Target, a YjjG-family noncanonical pyrimidine nucleotidase from Chitinophagaceae, possibly a single domain: MHDRYRYLFFDLDHTLWDFEKNSVQTLMVMYDQLGLKQLGIEDFDDFNAVYHQINDKLWDRFRKGLLSREELRWKRMFQTLIHYRIYDQQRARDMSELYLEILPTQNHLFPHTKEVLEYCSYKKYELHLITNGFELTQLQKLKN

Starting design, a 73-residue minibinder: MSEFERALEEVERELRERLGEKVEVRREKIGEGIYAQEFSNVPLEEVFRVTKEVAEKRGMIYGINFDPNARRR

The site centered on two target strands, around Tyr7 to Asp11 and Leu127 to Thr131, which paired with the binder's third and second strands respectively. The binder's C-terminal tail reached among the neighboring loops and helices. Nothing was measured in a lab; structures and outcomes alike came from a prediction model and its interface score.

The first variant, I61E/R72Q, improved predicted binding and became the running best. In a binder loop, Glu61 touched target Arg4 and Tyr5 and added a backbone hydrogen bond to Arg6, a basic neighborhood that may suit an acid. In the tail, Gln72 gave up arginine's salt bridge to target Asp11 but still lay against Trp59. Either mutation could have supplied the gain.

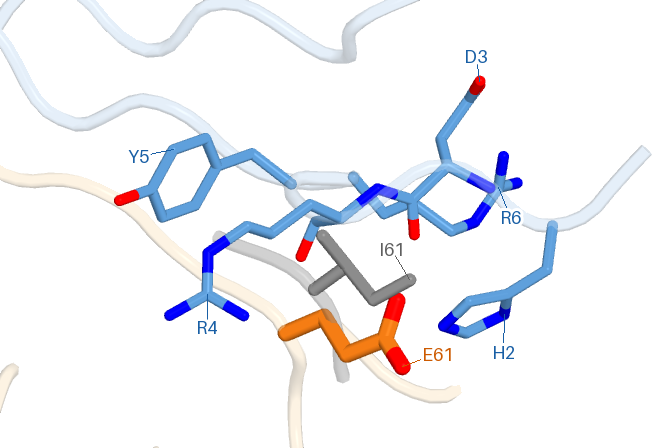
I61E near target Arg4, Tyr5 and Arg6, with the old side chain gray, the new one orange and target residues blue. Here and below, any dashes link polar atoms that lie close in one sampled model; the description keeps to bonds found in a majority of the models.

Q37W, on the binder's second strand, was inferior by the score. Tryptophan kept glutamine's bonds to target His128, Leu129 and Thr131, but contacts elsewhere lapsed, including binder Leu44 against target Thr131. The bulky ring may have shifted the surrounding fit.

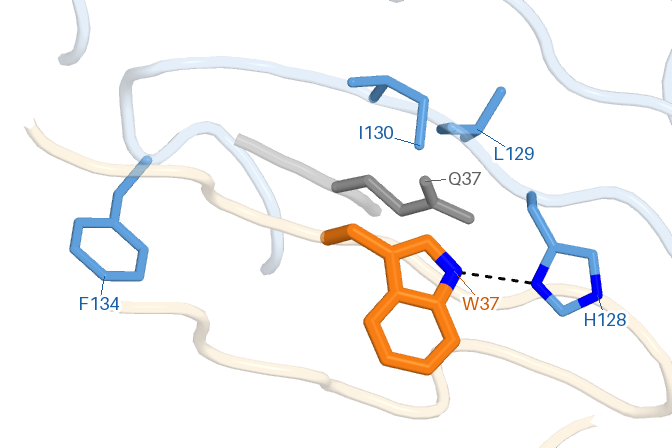
Q37W beside target His128, Leu129 and Ile130.

Q37N/F39I was expected to be a weaker binder. Both positions kept their strand pairing, but the shorter Asn37 bonded to the backbone of target Leu129 instead of reaching His128, and Ile39 lost phenylalanine's contact with target Ile130.

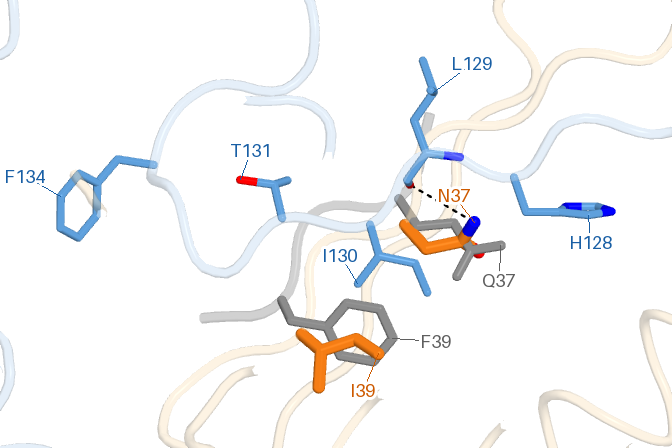
Q37N/F39I with target His128, Leu129, Ile130 and Thr131.

With K29Q/F39M, predicted binding was reduced. Binder position 29, on the first strand, had no steady target contact in either form. Met39 held the backbone bond to target Thr131 but left Ile130, suggesting that a flexible chain covered it less well than a ring.

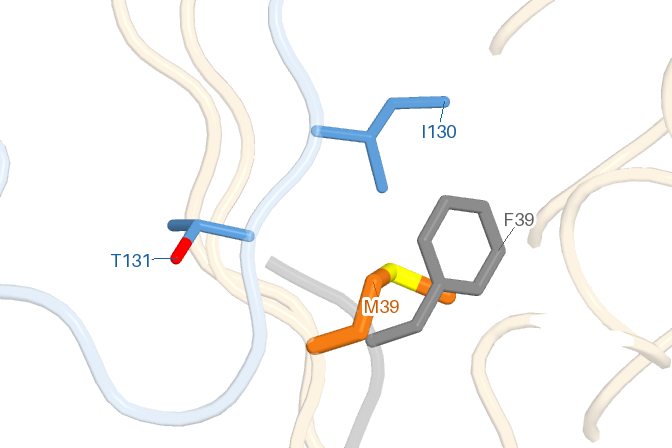
F39M next to target Ile130 and Thr131.

R26I/E38Y/L44M/R73Y was far inferior by the score. The model could not place it reliably, so its new contacts were unknown. Binder Arg26, Glu38 and Leu44 had lain along target Thr131 to Phe134, while Arg73 had formed a salt bridge with target Asp13 and several hydrogen bonds. Tyrosine cannot supply that charge, though no one mutation could be blamed.

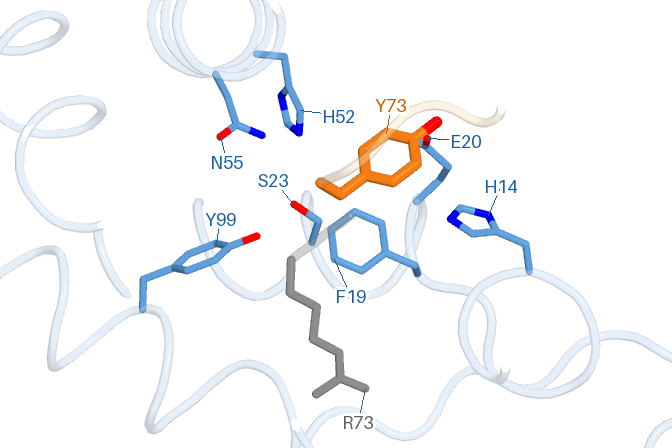
R73Y, with the variant laid onto the earlier design's pose, near target His14, Phe19, Glu20 and His52.

L19R was expected to be a stronger binder and was carried forward. Leucine, on the binder's first helix, had made no lasting target contact, whereas arginine hydrogen-bonded to the backbone of target Phe62 and Arg63. Its length and hydrogen-bond donors probably turned an idle position into an extra anchor.

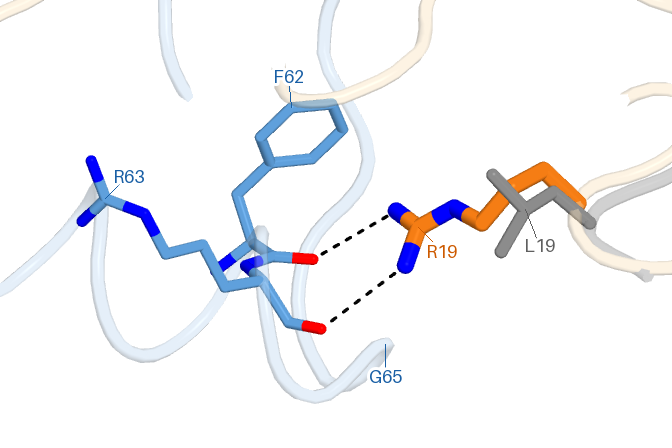
L19R with target Phe62, Arg63 and Gly65.

Q37I left predicted binding essentially unchanged, and the running best stood. Isoleucine preserved the strand pairing and traded glutamine's hydrogen bond to target His128 for packing against it, so that bond appeared dispensable.

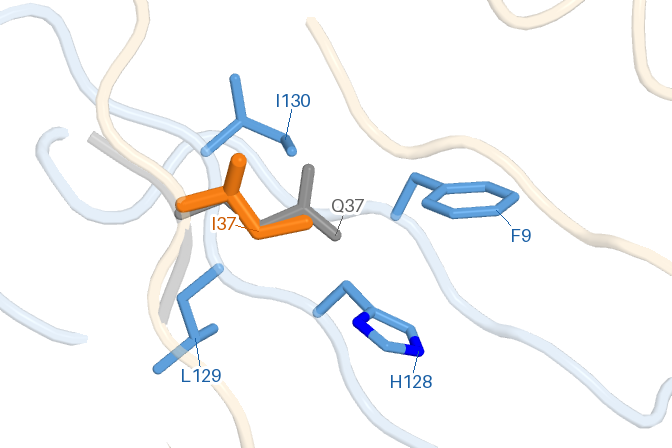
Q37I among target Phe9, His128, Leu129 and Ile130.

Predicted binding fell sharply with K29D/R71V. Binder position 29 again stayed clear of the target. In the tail, Val71 kept the backbone bond to target His14 and contact with Phe19, but lost His52 and arginine's salt bridges to Glu20 and Asp56. Leaving those acids unpaired was the likeliest cost.

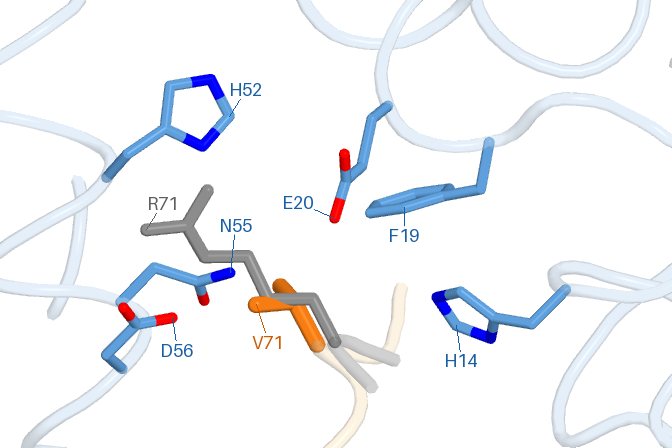
R71V with target His14, Phe19, Glu20, His52 and Asp56.

E61Q/Q72Y was expected to be a much weaker binder. Gln61 retained the backbone pairing near target Tyr7 but removed a negative charge beside Arg4 and Arg6. Tyr72 exchanged glutamine's hydrogen bond to target Asn132 for one to Asp11 and touched His14 as well as Trp59. These broader contacts did not explain the drop.

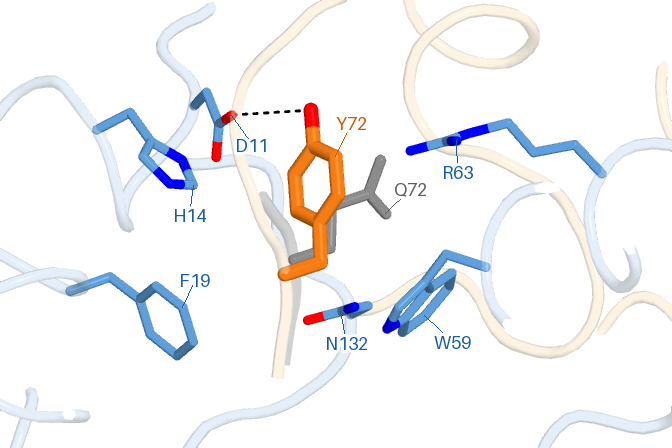
Q72Y with target Asp11, His14, Trp59 and Asn132.

I30P/E38N/Y62F/Q72R came out far inferior by the score. On the binder's strands, Pro30 and Phe62 kept their target partners, while Asn38 moved from target Phe134 toward Leu136. Binder Arg72 regained the salt bridge to target Asp11, but lost the Asn132 bond and sat close to the like-charged Arg63. Binder Arg71 also lost its bridge to target Glu20. Repulsion may have contributed, as may a proline within a strand.

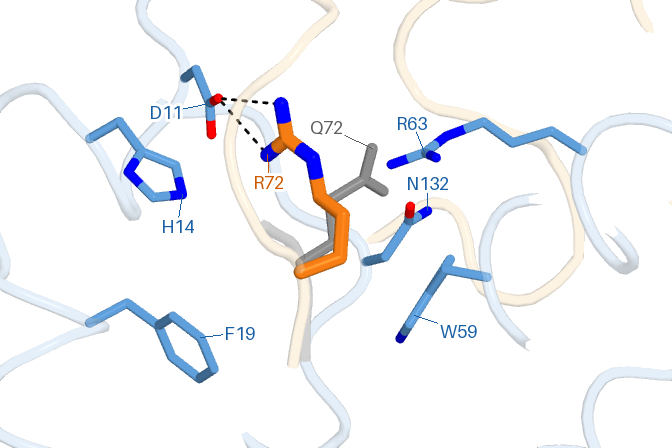
Q72R with target Asp11, Trp59, Arg63 and Asn132.

R71M, made alone, reduced predicted binding. Methionine still bonded to target His14 through its backbone and packed against Phe19, Glu20 and His52, but both salt bridges were gone. A long side chain was apparently insufficient without the positive charge.

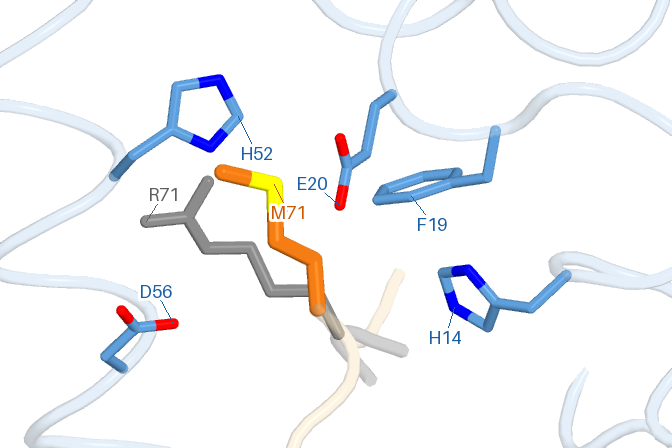
R71M with target Phe19, Glu20, His52 and Asp56.

F4M/K29Y/Q37L/M60I was superior by the score and became the running best. Leu37 packed against target His128 and Ile130, giving the strand a nonpolar face where glutamine had been. Met4, on the binder's first helix, kept target Tyr7 and Phe9 but released His128; Ile60, in a loop, stayed on Tyr7; and Tyr29 made no steady contact. Binder Ile30 and Arg73 gained backbone bonds to target Lys143 and Asn132 respectively. The credit belonged to the set as a whole.

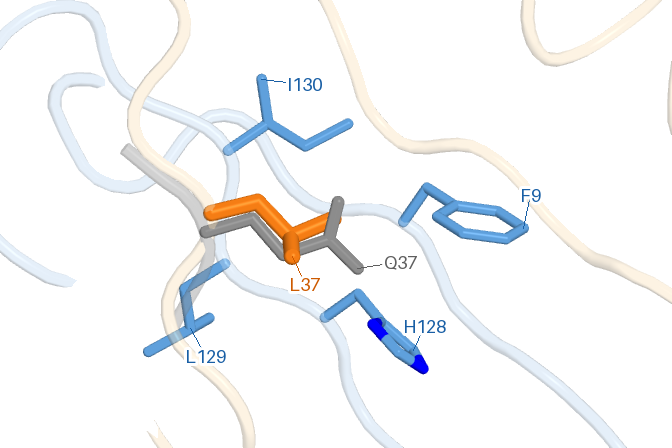
Q37L among target Phe9, His128, Leu129 and Ile130.

For I30V/Q72E, predicted binding was reduced. Val30 still touched target Leu139 but lost the backbone bond to Lys143. Glu72 kept glutamine's contacts with target Trp59 and Asn132, while binder Glu45 lost its salt bridge to target Arg63. The new acid might have disturbed the local charge balance, though the cause was unresolved.

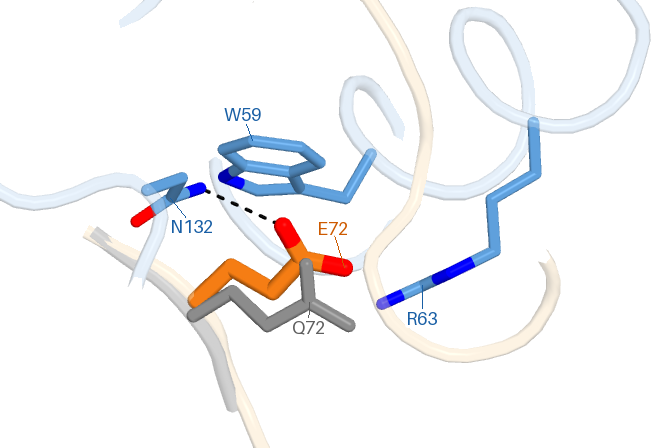
Q72E near target Trp59, Arg63 and Asn132.

F39M/N41H/L44E/E45D was expected to be a far weaker binder. On the binder's second helix, Glu44 replaced a leucine that had rested on target Thr131 and Asn132, and brought a probably unwelcome negative charge near Asp11 and Asp13. Met39 lost target Ile130 and the Thr131 backbone bond, and the shorter Asp45 lost the bridge to target Arg63. Binder position 41 remained peripheral.

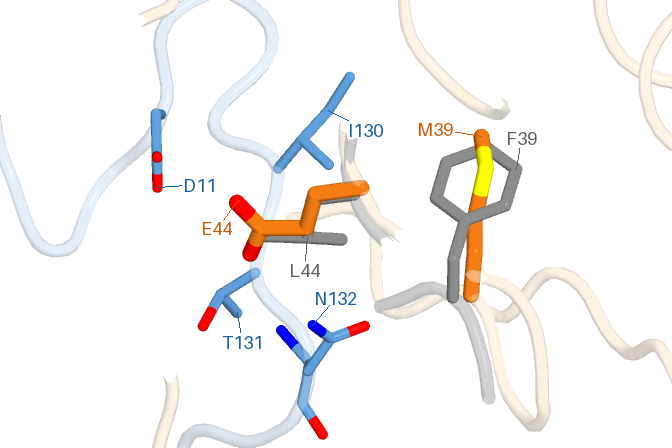
L44E and F39M with target Asp11, Ile130, Thr131 and Asn132.

A large loss in predicted binding followed E28P/L37I/E45D/F48Y. Binder Pro28 kept target Phe134 and added Leu136, Ile37 matched leucine's contacts, and Asp45 this time held the bridge to target Arg63. Tyr48, on the binder's second helix, traded phenylalanine's packing on target Phe10 and Asp11 for hydrogen bonds to their backbone. A hydroxyl in that nonpolar contact or a proline in the first strand could have been costly, but the contacts gave no clear answer.

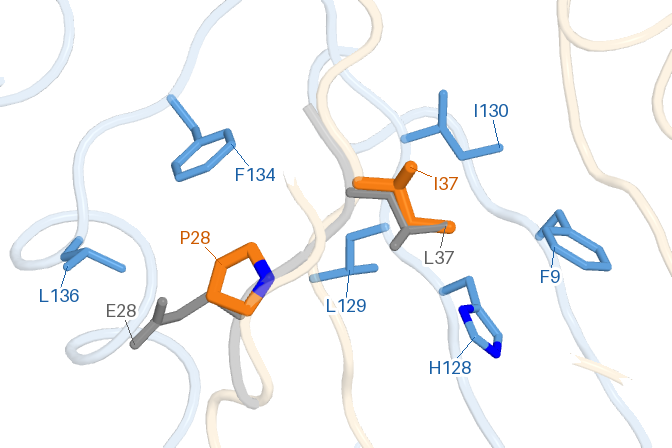
L37I and E28P with target His128, Ile130, Phe134 and Leu136.

E45S/R71I was much inferior by the score. Binder Ser45 no longer reached target Arg63. Binder Ile71 packed against target Phe19, Asp56 and Trp59 but could not pair with either acid. Charge pairing was thus lost at two places, and the added packing apparently did not compensate.

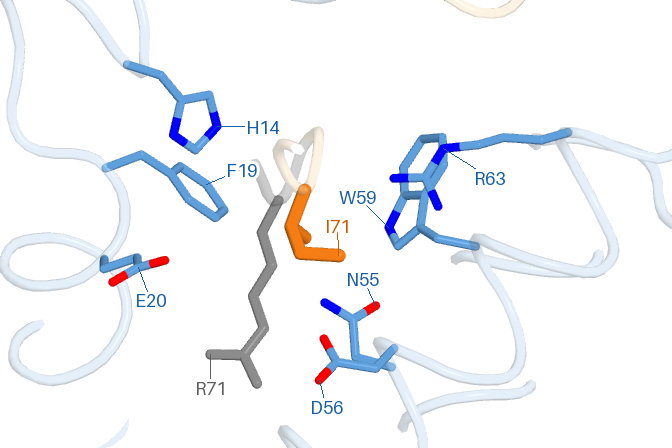
R71I with target Phe19, Glu20, Asp56 and Trp59.

L8F/F39L lowered predicted binding. On the binder's first helix, Phe8 reached target Phe9 and His128, where leucine had only grazed the histidine. However, Leu39 lost target Ile130, as did binder Val47. Uncovering Ile130 may have outweighed the new aromatic contacts.

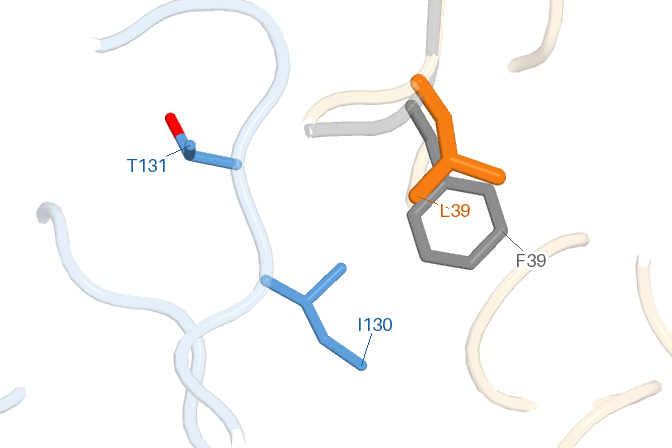
F39L next to target Ile130 and Thr131.

V42A/E45K was expected to be a weaker binder. Binder loop position 42 only brushed target Phe62 in either form. Lys45 reversed the charge that had paired with target Arg63 and made no steady contact, which made it the likelier cause.

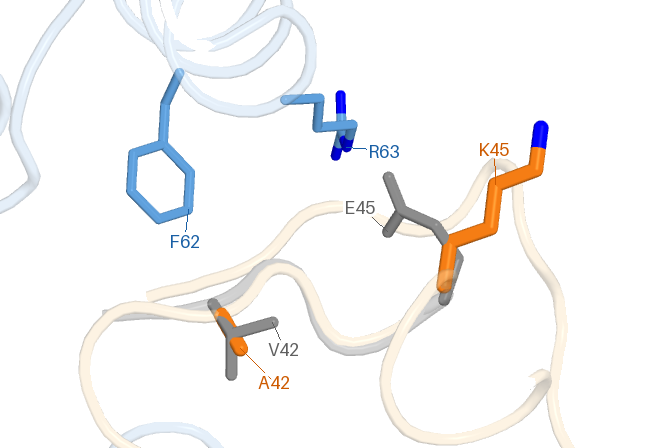
E45K and V42A near target Phe62 and Arg63.

With M4E/F66G, predicted binding was greatly reduced. Binder Glu4 hydrogen-bonded to target Tyr7 but lost Phe9 and approached the like-charged Glu126. In the loop before the tail, Gly66 gave up phenylalanine's packing on target Asp11. Binder Glu61 also lost its salt bridge to target Arg6 and backbone bond to Tyr7, suggesting that the strand edge had loosened.

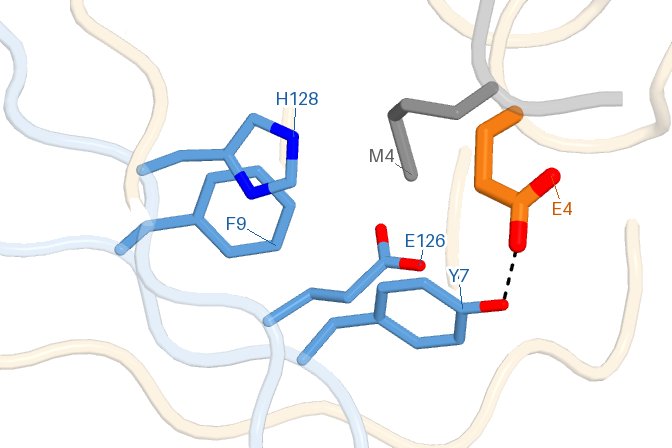
M4E with target Tyr7, Phe9, Glu126 and His128.

The best design overall carried F4M/L19R/K29Y/Q37L/M60I/I61E/R72Q. It had a confidently predicted interface and was far superior to the start by the score.

Final design: MSEMERALEEVERELRERRGEKVEVRREYIGEGIYALEFSNVPLEEVFRVTKEVAEKRGIEYGINFDPNARQR

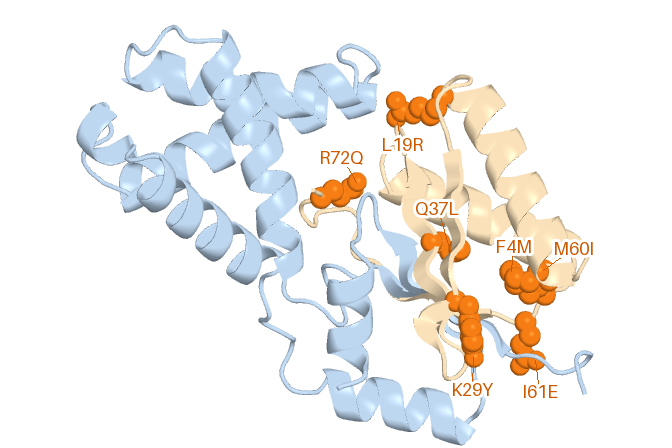
The whole final complex, with the target pale blue, the binder pale orange and side chains that differ from the start as orange spheres.

The predictions favored a binder that paired with both target strands, through its positions 33 to 39 and 61 to 65, and covered target Tyr7, Phe9 and Ile130 with nonpolar side chains. Binder Met4, Leu37, Phe39 and Phe48 supplied much of that cover. Position 37 accepted a medium aliphatic residue but fared worse with tryptophan. Every replacement of Phe39 lost target Ile130 and scored lower, though always alongside other mutations.

Around this core, the predictions favored matched polar partners. The clearest cases, each tested alone, were binder Arg71 against target Glu20 and Asp56, and binder Arg19 reaching the backbone of target Phe62 and Arg63. With less direct support, they favored keeping binder Arg73 at target Asp13, Glu45 at target Arg63, Glu61 at target Arg6, and a neutral Gln72 by target Trp59 and Asn132. The main things to avoid were a nonpolar residue at binder position 71 and, judging from combined mutations, acids at binder positions 4 and 44, basic residues at 45 and 72, and prolines in the first strand.